# Substitutions in a minibinder against a PAAR domain-containing protein

A tyrosine near the target's N terminus lay against both helices of the starting binder, in a site made mostly of loops. The target was a PAAR domain-containing protein from Enterobacteriaceae, and its partner a 63-residue minibinder. All structures and binding effects here were computed, not measured, and may be mistaken.

Target: MTYRPDIHGRGMALSCDKTTTGAWLLTSLSVPNYNVCGYGLIRKGDKTTPCPACGKPGMVAEGEARFKVIDIPIAVDGCVVHCGCPEGSNRIIAPLGQWMGAGPSPAEIAQKKQAELIAQRKAEREAEEKRREEERERNRVFAKSCLRGEGCNDAGDPAGAAYQLCTDGDLSGRSAD

Starting binder: QSLRTRRLARQHMRRLRILEDIMVHKSDDLSDAQTIRYLRMYNRIQREFDRLVRRARRLERQQ

Folding the sequences together gives this model.
């Protein structure tokens, strides 16, 4: 998901989100109807998976009163989750995904893009060097087997013959097209 | 052209903000069916926004 809905400066909580203690949010809504890009909306009163810190099931205790779905406020970033932990200590993590107004400057984007290109070229050279090393190793093995009279071991064709979801997202890294 | 594509992307961003604002300020006046319609429209505009951004980034790399 490339854009999280902005609810008065707080990100909308979705079924792919976690709490500060690591519990997953569970939607009570029909996901085919109540979703943002396939992730269900979360409301006040919705449950979480058992809290990893205290072991008790969590419940979303706050919501944005100005945005209700079936008369129940939706949850946003920072909303309190009641579990067995101290009150107010467990909260929803749904940071606002700001990239038009909070993102780096065009110059910073260009610098990052150039650094990524340099790193990519370095990785490509390293991968090619590794392939050449593997080829040399295969040739050494082949040559040894011939010299031993083992029928010239051919380890196969020299041409040799070898993944969805939340804040750091299922699809965002694949927009290289 | 990259500039035209960026302009279209910003237009879609403004529409997303309008829908967010409508849902926040008028949720008490919306039926369940209207809420579902606004969410579907939001998702459609979000997908097109994502496409426009990817296109703009691709065009910039070609420069």
């Amino acid at each position: 998901m490339t854009y999280r809905p902005d609810i008065h400066g707080r990100g909308m909580a979705l079924s792919c989100d976690k709490t500060t203690t690591g519990a997953w949010l569970l939607t009570s809504l029909s996901v085919p109807n109540y979703n943002v890009c396939g992730y269900g909306l979360i409301r006040k009163g919705d449950k979480t998976t058992p809290c990893p810190a205290c072991g008790k099931p969590g419940m979303v205790a706050e919501g944005e009163a100005r945005f209700k779905v079936i008369d129940i406020p939706i949850a946003v970033d920072g909303c309190v989750v009641h579990c067995g932990c101290p009150e107010g200590s467990n909260r929803i993590i749904a940071p606002l995904g700001q990239w038009m107004g909070a993102g780096p400057s065009p110059a910073e984007i260009a610098q990052k893009k150039q650094a990524e290109l340099i790193a990519q070229r370095k990785a490509e050279r390293e991968a090619e060097e590794k392939r050449r090393e593997e080829e040399r190793e295969r040739n050494r093995v082949f040559a040894k087997s011939c010299l031993r009279g083992e029928g010239c071991n051919d380890a196969g064709d020299p041409a040799g013959a070898a993944y969805q979801l939340c804040t750091d997202g299922d699809l965002s890294g694949r927009s290289a097209d | 052209q990259s500039l035209r594509t960026r302009r279209l992307a910003r237009q879609h961003m403004r529409r997303l903000r309008i829908l967010e604002d409508i849902m926040v300020h008028k949720s008490d006046d919306l039926s369940d069916a209207q809420t579902i319609r606004y969410l579907r429209m939001y998702n459609r505009i979000q997908r097109e926004f994502d496409r426009l951004v990817r296109r703009a980034r691709r065009l910039e790399r070609q420069q």

Each variant was made from the incumbent, the best design so far. Substituted residues always belong to the binder.

## Tyrosine 42 to tryptophan, arginine 54 to glutamine

In the second helix, Tyr42 packed against target Pro5 and Val36, while Arg54 had no steady partner. The substitutions yielded a binder predicted to grip more firmly, and both were kept. Trp42 lay against target Tyr3 and Pro5. Its broader ring may have suited them, though neither substitution was tested alone.

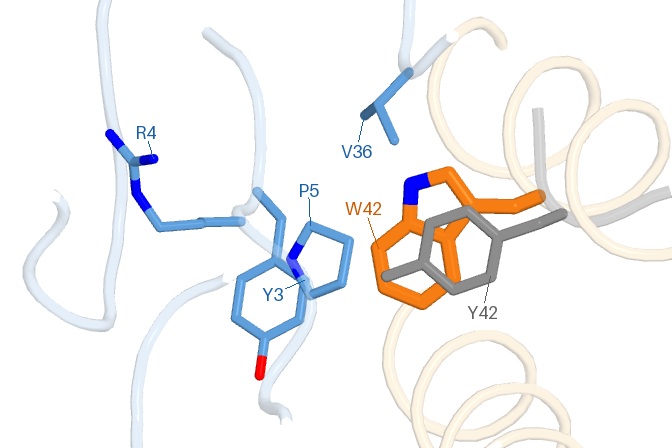
Tyrosine 42 (gray) to tryptophan (orange), with target Tyr3, Arg4, Pro5 and Val36 (blue). Dashes in these pictures mark polar contacts in a single prediction; the description keeps to bonds found in a majority of the models.

## Aspartate 50 to leucine, glutamine 54 to arginine

Asp50 touched target Met1; Gln54 made no lasting contact. In the model, this pair rendered the binder less potent than the incumbent. Leu50 still touched that methionine and Arg54 stayed free, so the contacts left the decline unexplained.

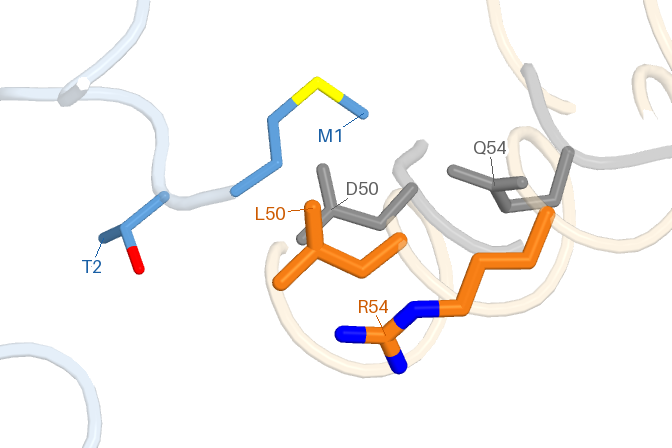
Aspartate 50 to leucine and glutamine 54 to arginine, with target Met1 and Thr2.

## Asparagine 43 to aspartate, aspartate 50 to leucine

Asn43, in the second helix, hydrogen-bonded to target Asn35 and Cys37, and Asp50 touched target Met1. This variant's predicted hold was much weaker. The binder shifted, Asp43 lost the bonds to target Asn35, and Leu50 had no partner. Aspartate lacks asparagine's hydrogen-bond donor, which probably contributed.

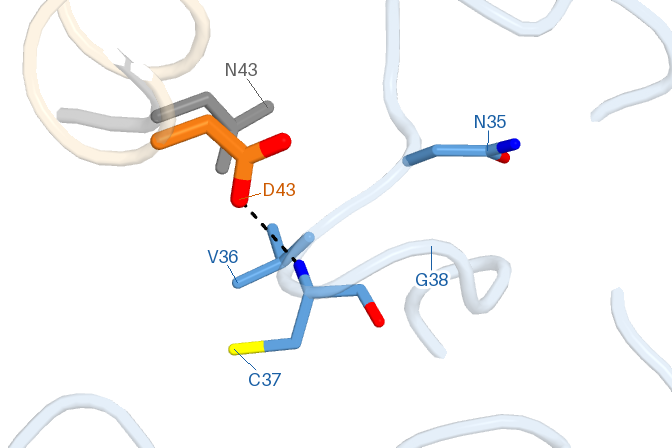
Asparagine 43 to aspartate, with target Asn35, Val36 and Cys37.

## Methionine 23 to leucine

Met23, in the first helix, grazed target Phe67. For predicted binding, leucine was a step backward. It actually packed more closely against that ring, so the contacts offered no explanation.

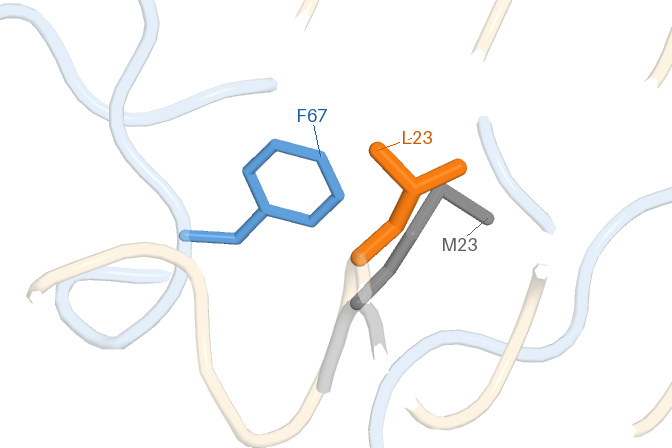
Methionine 23 to leucine, with target Phe67.

## Methionine 13 to glycine, arginine 17 to methionine

Both first-helix residues rested against target Tyr3, with Arg17 also hydrogen-bonding to it. The substitutions were expected to lower affinity sharply. The binder could not be placed reliably, perhaps because the tyrosine lost support or glycine loosened the helix.

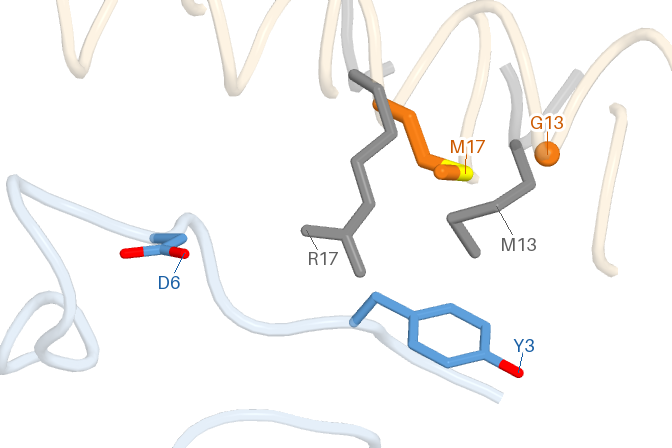
Methionine 13 to glycine and arginine 17 to methionine, with target Tyr3 and Asp6.

## Serine 27 to phenylalanine, leucine 39 to isoleucine

Ser27, in the binder's loop, bonded to the backbone of target Arg66 and touched Phe67. Leu39, in the second helix, met target Tyr34 and Leu41. Replacing both yielded a binder predicted to grip less firmly. Phe27 found no partner, Ile39 traded target Leu41 for Val36, and binder Asn43 lost a bond to target Asn35. Any of these could have mattered.

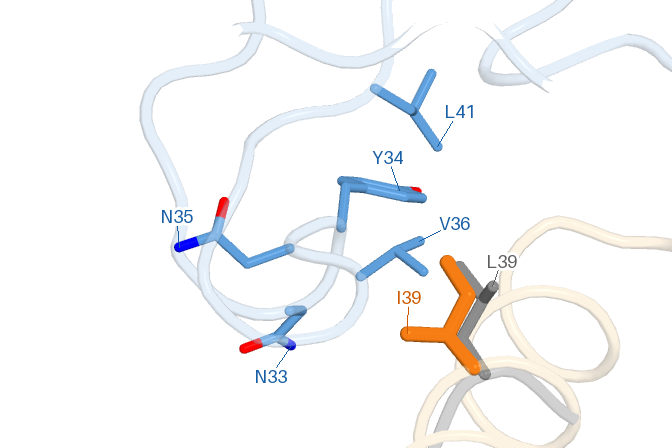
Leucine 39 to isoleucine, with target Tyr34, Val36 and Leu41.

## Arginine 17 to threonine, glutamate 20 to lysine

Arg17 engaged target Tyr3, and Glu20 bonded to the backbone of target Asp6 despite their like charges. The pair rendered the modelled binder less potent. Thr17 lost contact, and Lys20 touched the aspartate without bonding. The lost interactions apparently outweighed any relief from repulsion.

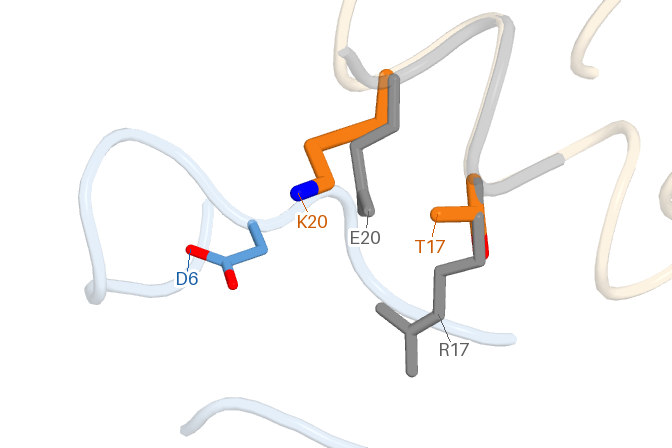
Arginine 17 to threonine and glutamate 20 to lysine, with target Asp6.

## Serine 27 to asparagine

Ser27 touched target Phe67 and bonded to the target backbone at Arg66. With asparagine, the predicted hold was stronger, and this variant became the incumbent. Asn27 kept the ring contact but bonded to the backbone of target Lys68, which its longer side chain may have reached more comfortably.

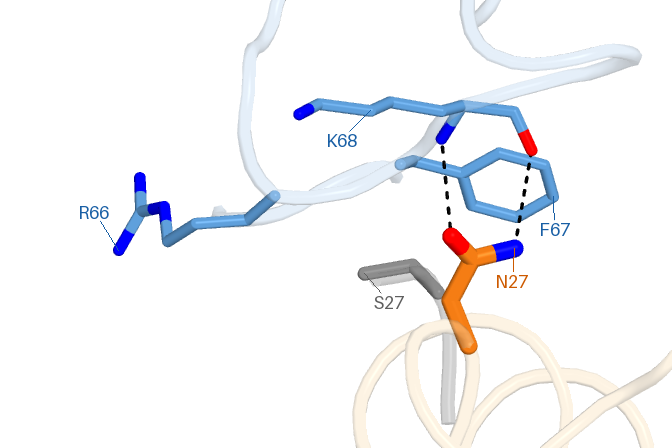
Serine 27 to asparagine, with target Arg66, Phe67 and Lys68.

## Arginine 57 to glutamate

Arg57, late in the second helix, had no steady partner. For computed binding, glutamate was neither a gain nor a loss, and was not kept. It only brushed target Met1, probably too peripheral a contact for charge to matter.

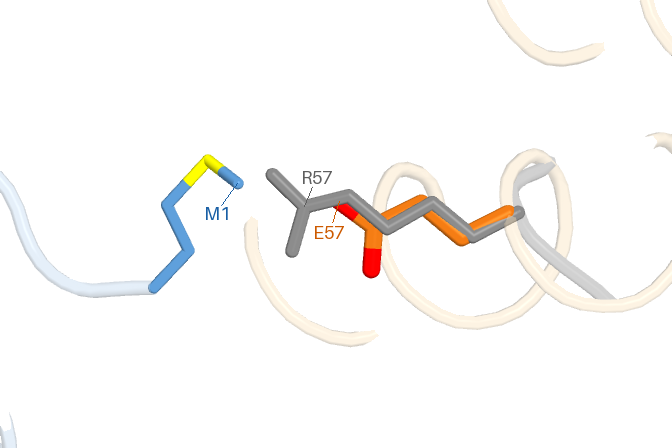
Arginine 57 to glutamate, with target Met1.

## Asparagine 43 to valine, aspartate 50 to glutamate

Asn43 bonded to target Asn35 and Cys37, while Asp50 grazed target Met1. The substitutions were expected to lower affinity greatly, and no dependable complex emerged. Valine's side chain cannot hydrogen-bond, which again suggested a need for the amide, although Glu50 may have contributed.

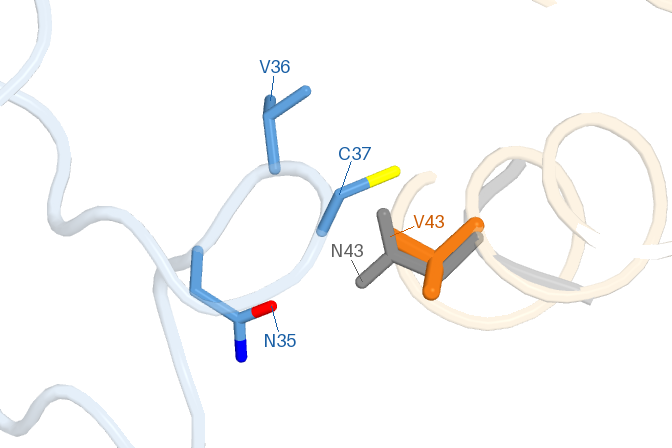
Asparagine 43 to valine, overlaid on the earlier pose, with target Asn35, Val36 and Cys37.

## Glutamate 20 to aspartate, glutamine 46 to phenylalanine

Glu20 bonded to the backbone of target Asp6. Gln46 bonded to that of target Tyr3 and lay against target Tyr3 and Cys37. The pair yielded a binder predicted to grip more firmly, and both were carried forward.

Phe46 gave up the hydrogen bond but extended its packing to target Trp99 and Pro106, a nonpolar surface plausibly suited to an aromatic ring. Asp20 kept the backbone bond and also touched target Pro5. The binder shifted, bringing its His25 into hydrogen bonds with target Asp6 while its Met23 and Asn27 lost their contacts. Neither substitution could be credited alone.

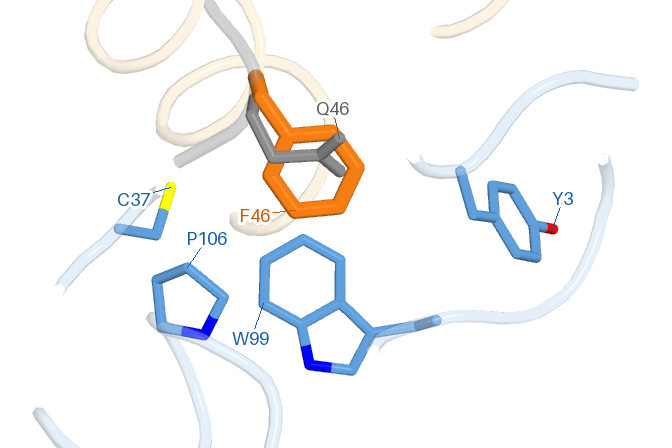
Glutamine 46 to phenylalanine, with target Tyr3, Cys37, Trp99 and Pro106.

## Glutamine 54 to arginine, arginine 57 to glutamate

Gln54 skimmed target Ser105 and Glu108; Arg57 was free. The substitutions left the modelled binder about equally potent and were not kept. The pose shifted, but neither new residue engaged the target, suggesting that these positions mattered little.

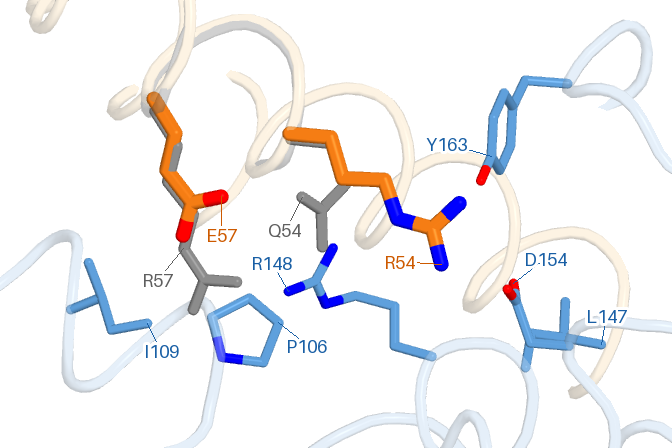
Glutamine 54 to arginine and arginine 57 to glutamate, with target residues including Pro106 and Ile109.

## Leucine 39 to glutamate

Leu39 sat against target Tyr34 and Leu41. With glutamate, the predicted hold was far weaker, and no reliable pose remained. This lone substitution implicated position 39 directly, probably because burying a charge against nonpolar side chains is costly.

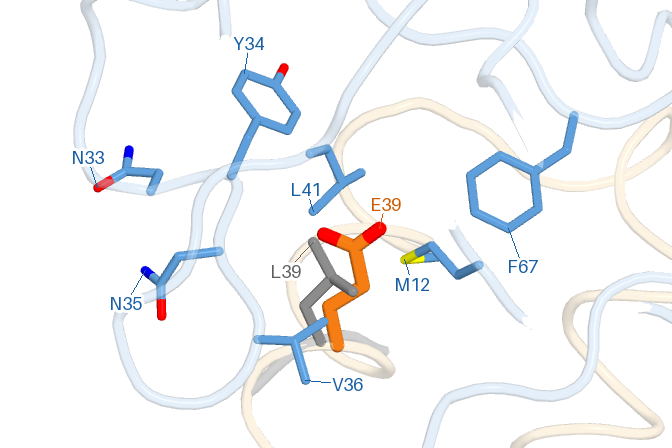
Leucine 39 to glutamate, overlaid on the earlier pose, with target Tyr34 and Leu41.

## Methionine 13 to isoleucine, leucine 39 to arginine

Met13 now touched target Met1 and Thr2, while Leu39 met target Tyr34 and Leu41. For predicted binding, the pair was a large step backward, leaving the binder's placement uncertain. Positive charge seemed no more welcome at 39 than negative, though Ile13 may have shared responsibility.

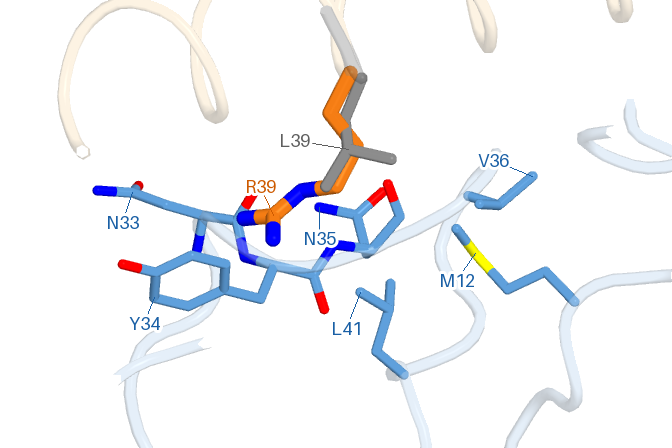
Leucine 39 to arginine, overlaid on the earlier pose, with target Tyr34 and Leu41.

## Arginine 57 to glutamate, revisited

In this incumbent, Arg57 still lacked a partner. Glutamate was expected to leave affinity essentially intact, and the incumbent stayed. Glu57 also made no steady contact, consistent with a position outside the interface.

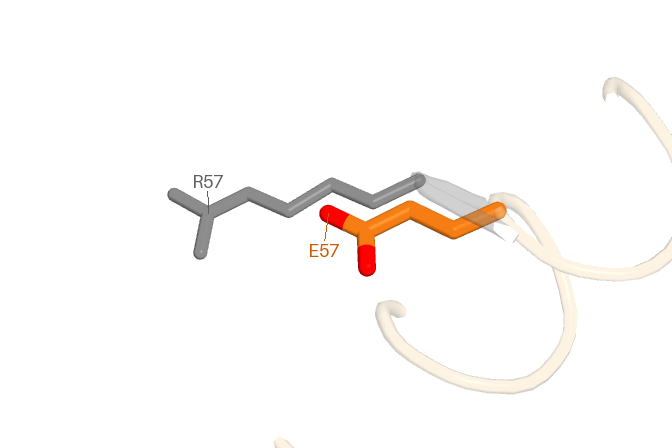
Arginine 57 to glutamate, with no target residue near enough to draw.

## Aspartate 20 to glutamate, tryptophan 42 to phenylalanine

Asp20 engaged target Pro5 and Asp6, and Trp42 now spanned target Tyr3, Arg4, Pro5, Val36 and Trp99. Replacing both yielded a binder predicted to grip less firmly. Phe42 reached only the tyrosine, and the binder shifted, its His25 leaving target Asp6 as its Asn27 regained contact. Both the smaller ring and the longer acid were plausible causes.

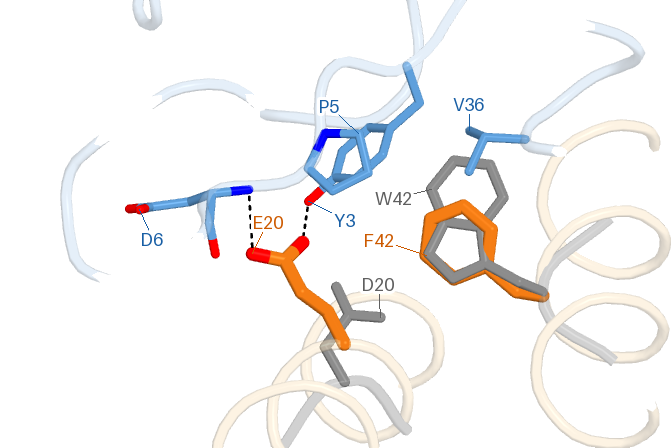
Aspartate 20 to glutamate and tryptophan 42 to phenylalanine, with target Tyr3, Pro5, Asp6 and Val36.

## Aspartate 20 to tyrosine, tryptophan 42 to tyrosine

Both original residues met the target's N-terminal loop around Pro5. The tyrosines rendered the modelled binder far less potent, with no trustworthy pose. Since the starting design had accommodated Tyr42, crowding at position 20 seemed the likelier cause.

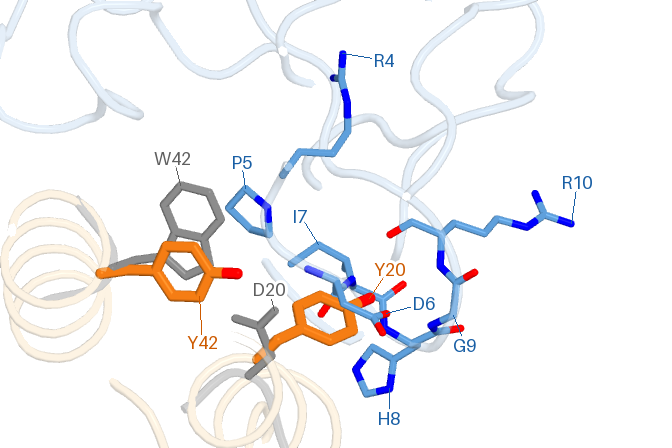
Aspartate 20 and tryptophan 42 to tyrosines, overlaid on the earlier pose, with target Arg4, Pro5 and Asp6.

## Leucine 39 to valine, aspartate 50 to leucine

Leu39 touched target Tyr34 and Leu41, and Asp50 now hydrogen-bonded to target Ser105 and the backbone of target Ala107. This variant's predicted hold was much weaker, and its placement unresolved. Valine may have been too short, and leucine could not replace the aspartate's bonds.

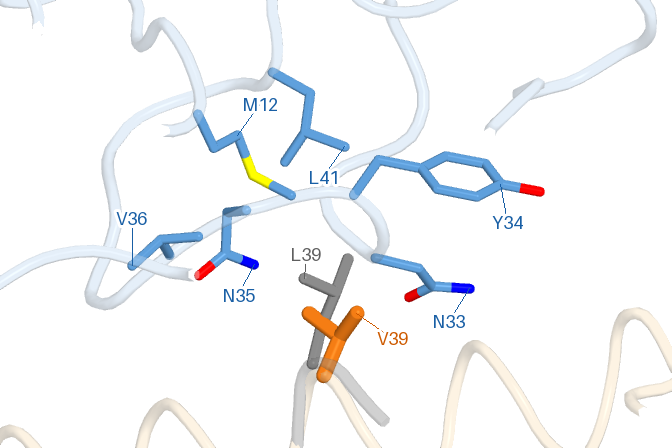
Leucine 39 to valine, overlaid on the earlier pose, with target Tyr34 and Leu41.

## Aspartate 20 to glutamate, aspartate 28 to glutamate

Asp20 engaged target Pro5 and Asp6, while Asp28, in the binder's loop, grazed target His8 and Arg66. For predicted binding, lengthening both was a step backward. Glu28 made no steady contact, and binder Glu20 and His25 lost target Asp6, although binder Met23 and Asn27 regained their contacts. Both returns to Glu20 thus displaced His25, suggesting that the shorter acid supported the incumbent's pose.

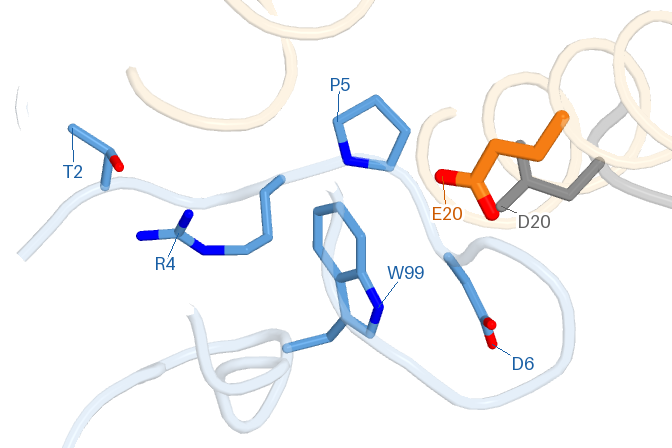
Aspartate 20 to glutamate, with target Arg4, Pro5 and Asp6.

## The final design and the target's preferences

The best design combined glutamate 20 to aspartate, serine 27 to asparagine, tyrosine 42 to tryptophan, glutamine 46 to phenylalanine and arginine 54 to glutamine. It was predicted to bind far better than the start, with a confidently modelled interface.

Final binder: QSLRTRRLARQHMRRLRILDDIMVHKNDDLSDAQTIRYLRMWNRIFREFDRLVQRARRLERQQ

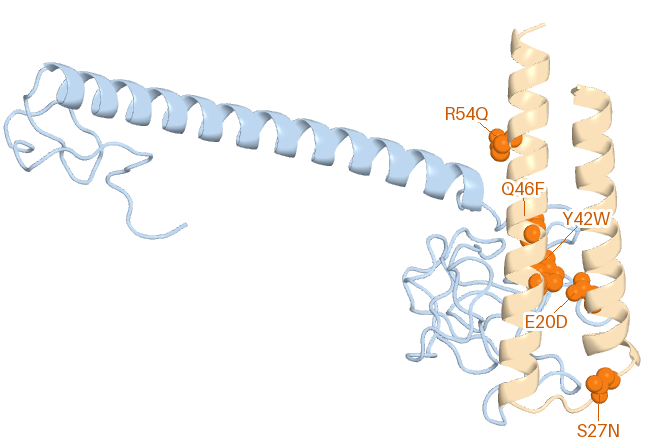
The final complex, with the target pale blue, the binder pale orange and the substituted side chains as orange spheres.

The predictions favored a second helix carrying leucine at 39 against target Tyr34 and Leu41, with tryptophan at 42 and phenylalanine at 46 against target Tyr3 and Trp99. Because loops leave backbone groups exposed, they also favored polar partners: asparagine at 43 for target Asn35 and Cys37, and aspartate at 50 for target Ser105 and the adjoining helix.

In the first helix, they favored methionine at 13 by the target's N terminus, and a short acid at 20 with histidine at 25 beside target Asp6. Binder Val24, never varied, covered target Ile7, His8 and Phe67. Asparagine at 27 helped in the earlier pose, while positions 54 and 57 appeared tolerant.

The predictions argued most directly against charge at 39. On the less certain evidence of paired substitutions, they also disfavored beta-branched residues at 39, loss of the amide at 43, longer or bulkier residues at 20, smaller rings at 42, leucine at 50, and replacing binder Met13 or Arg17.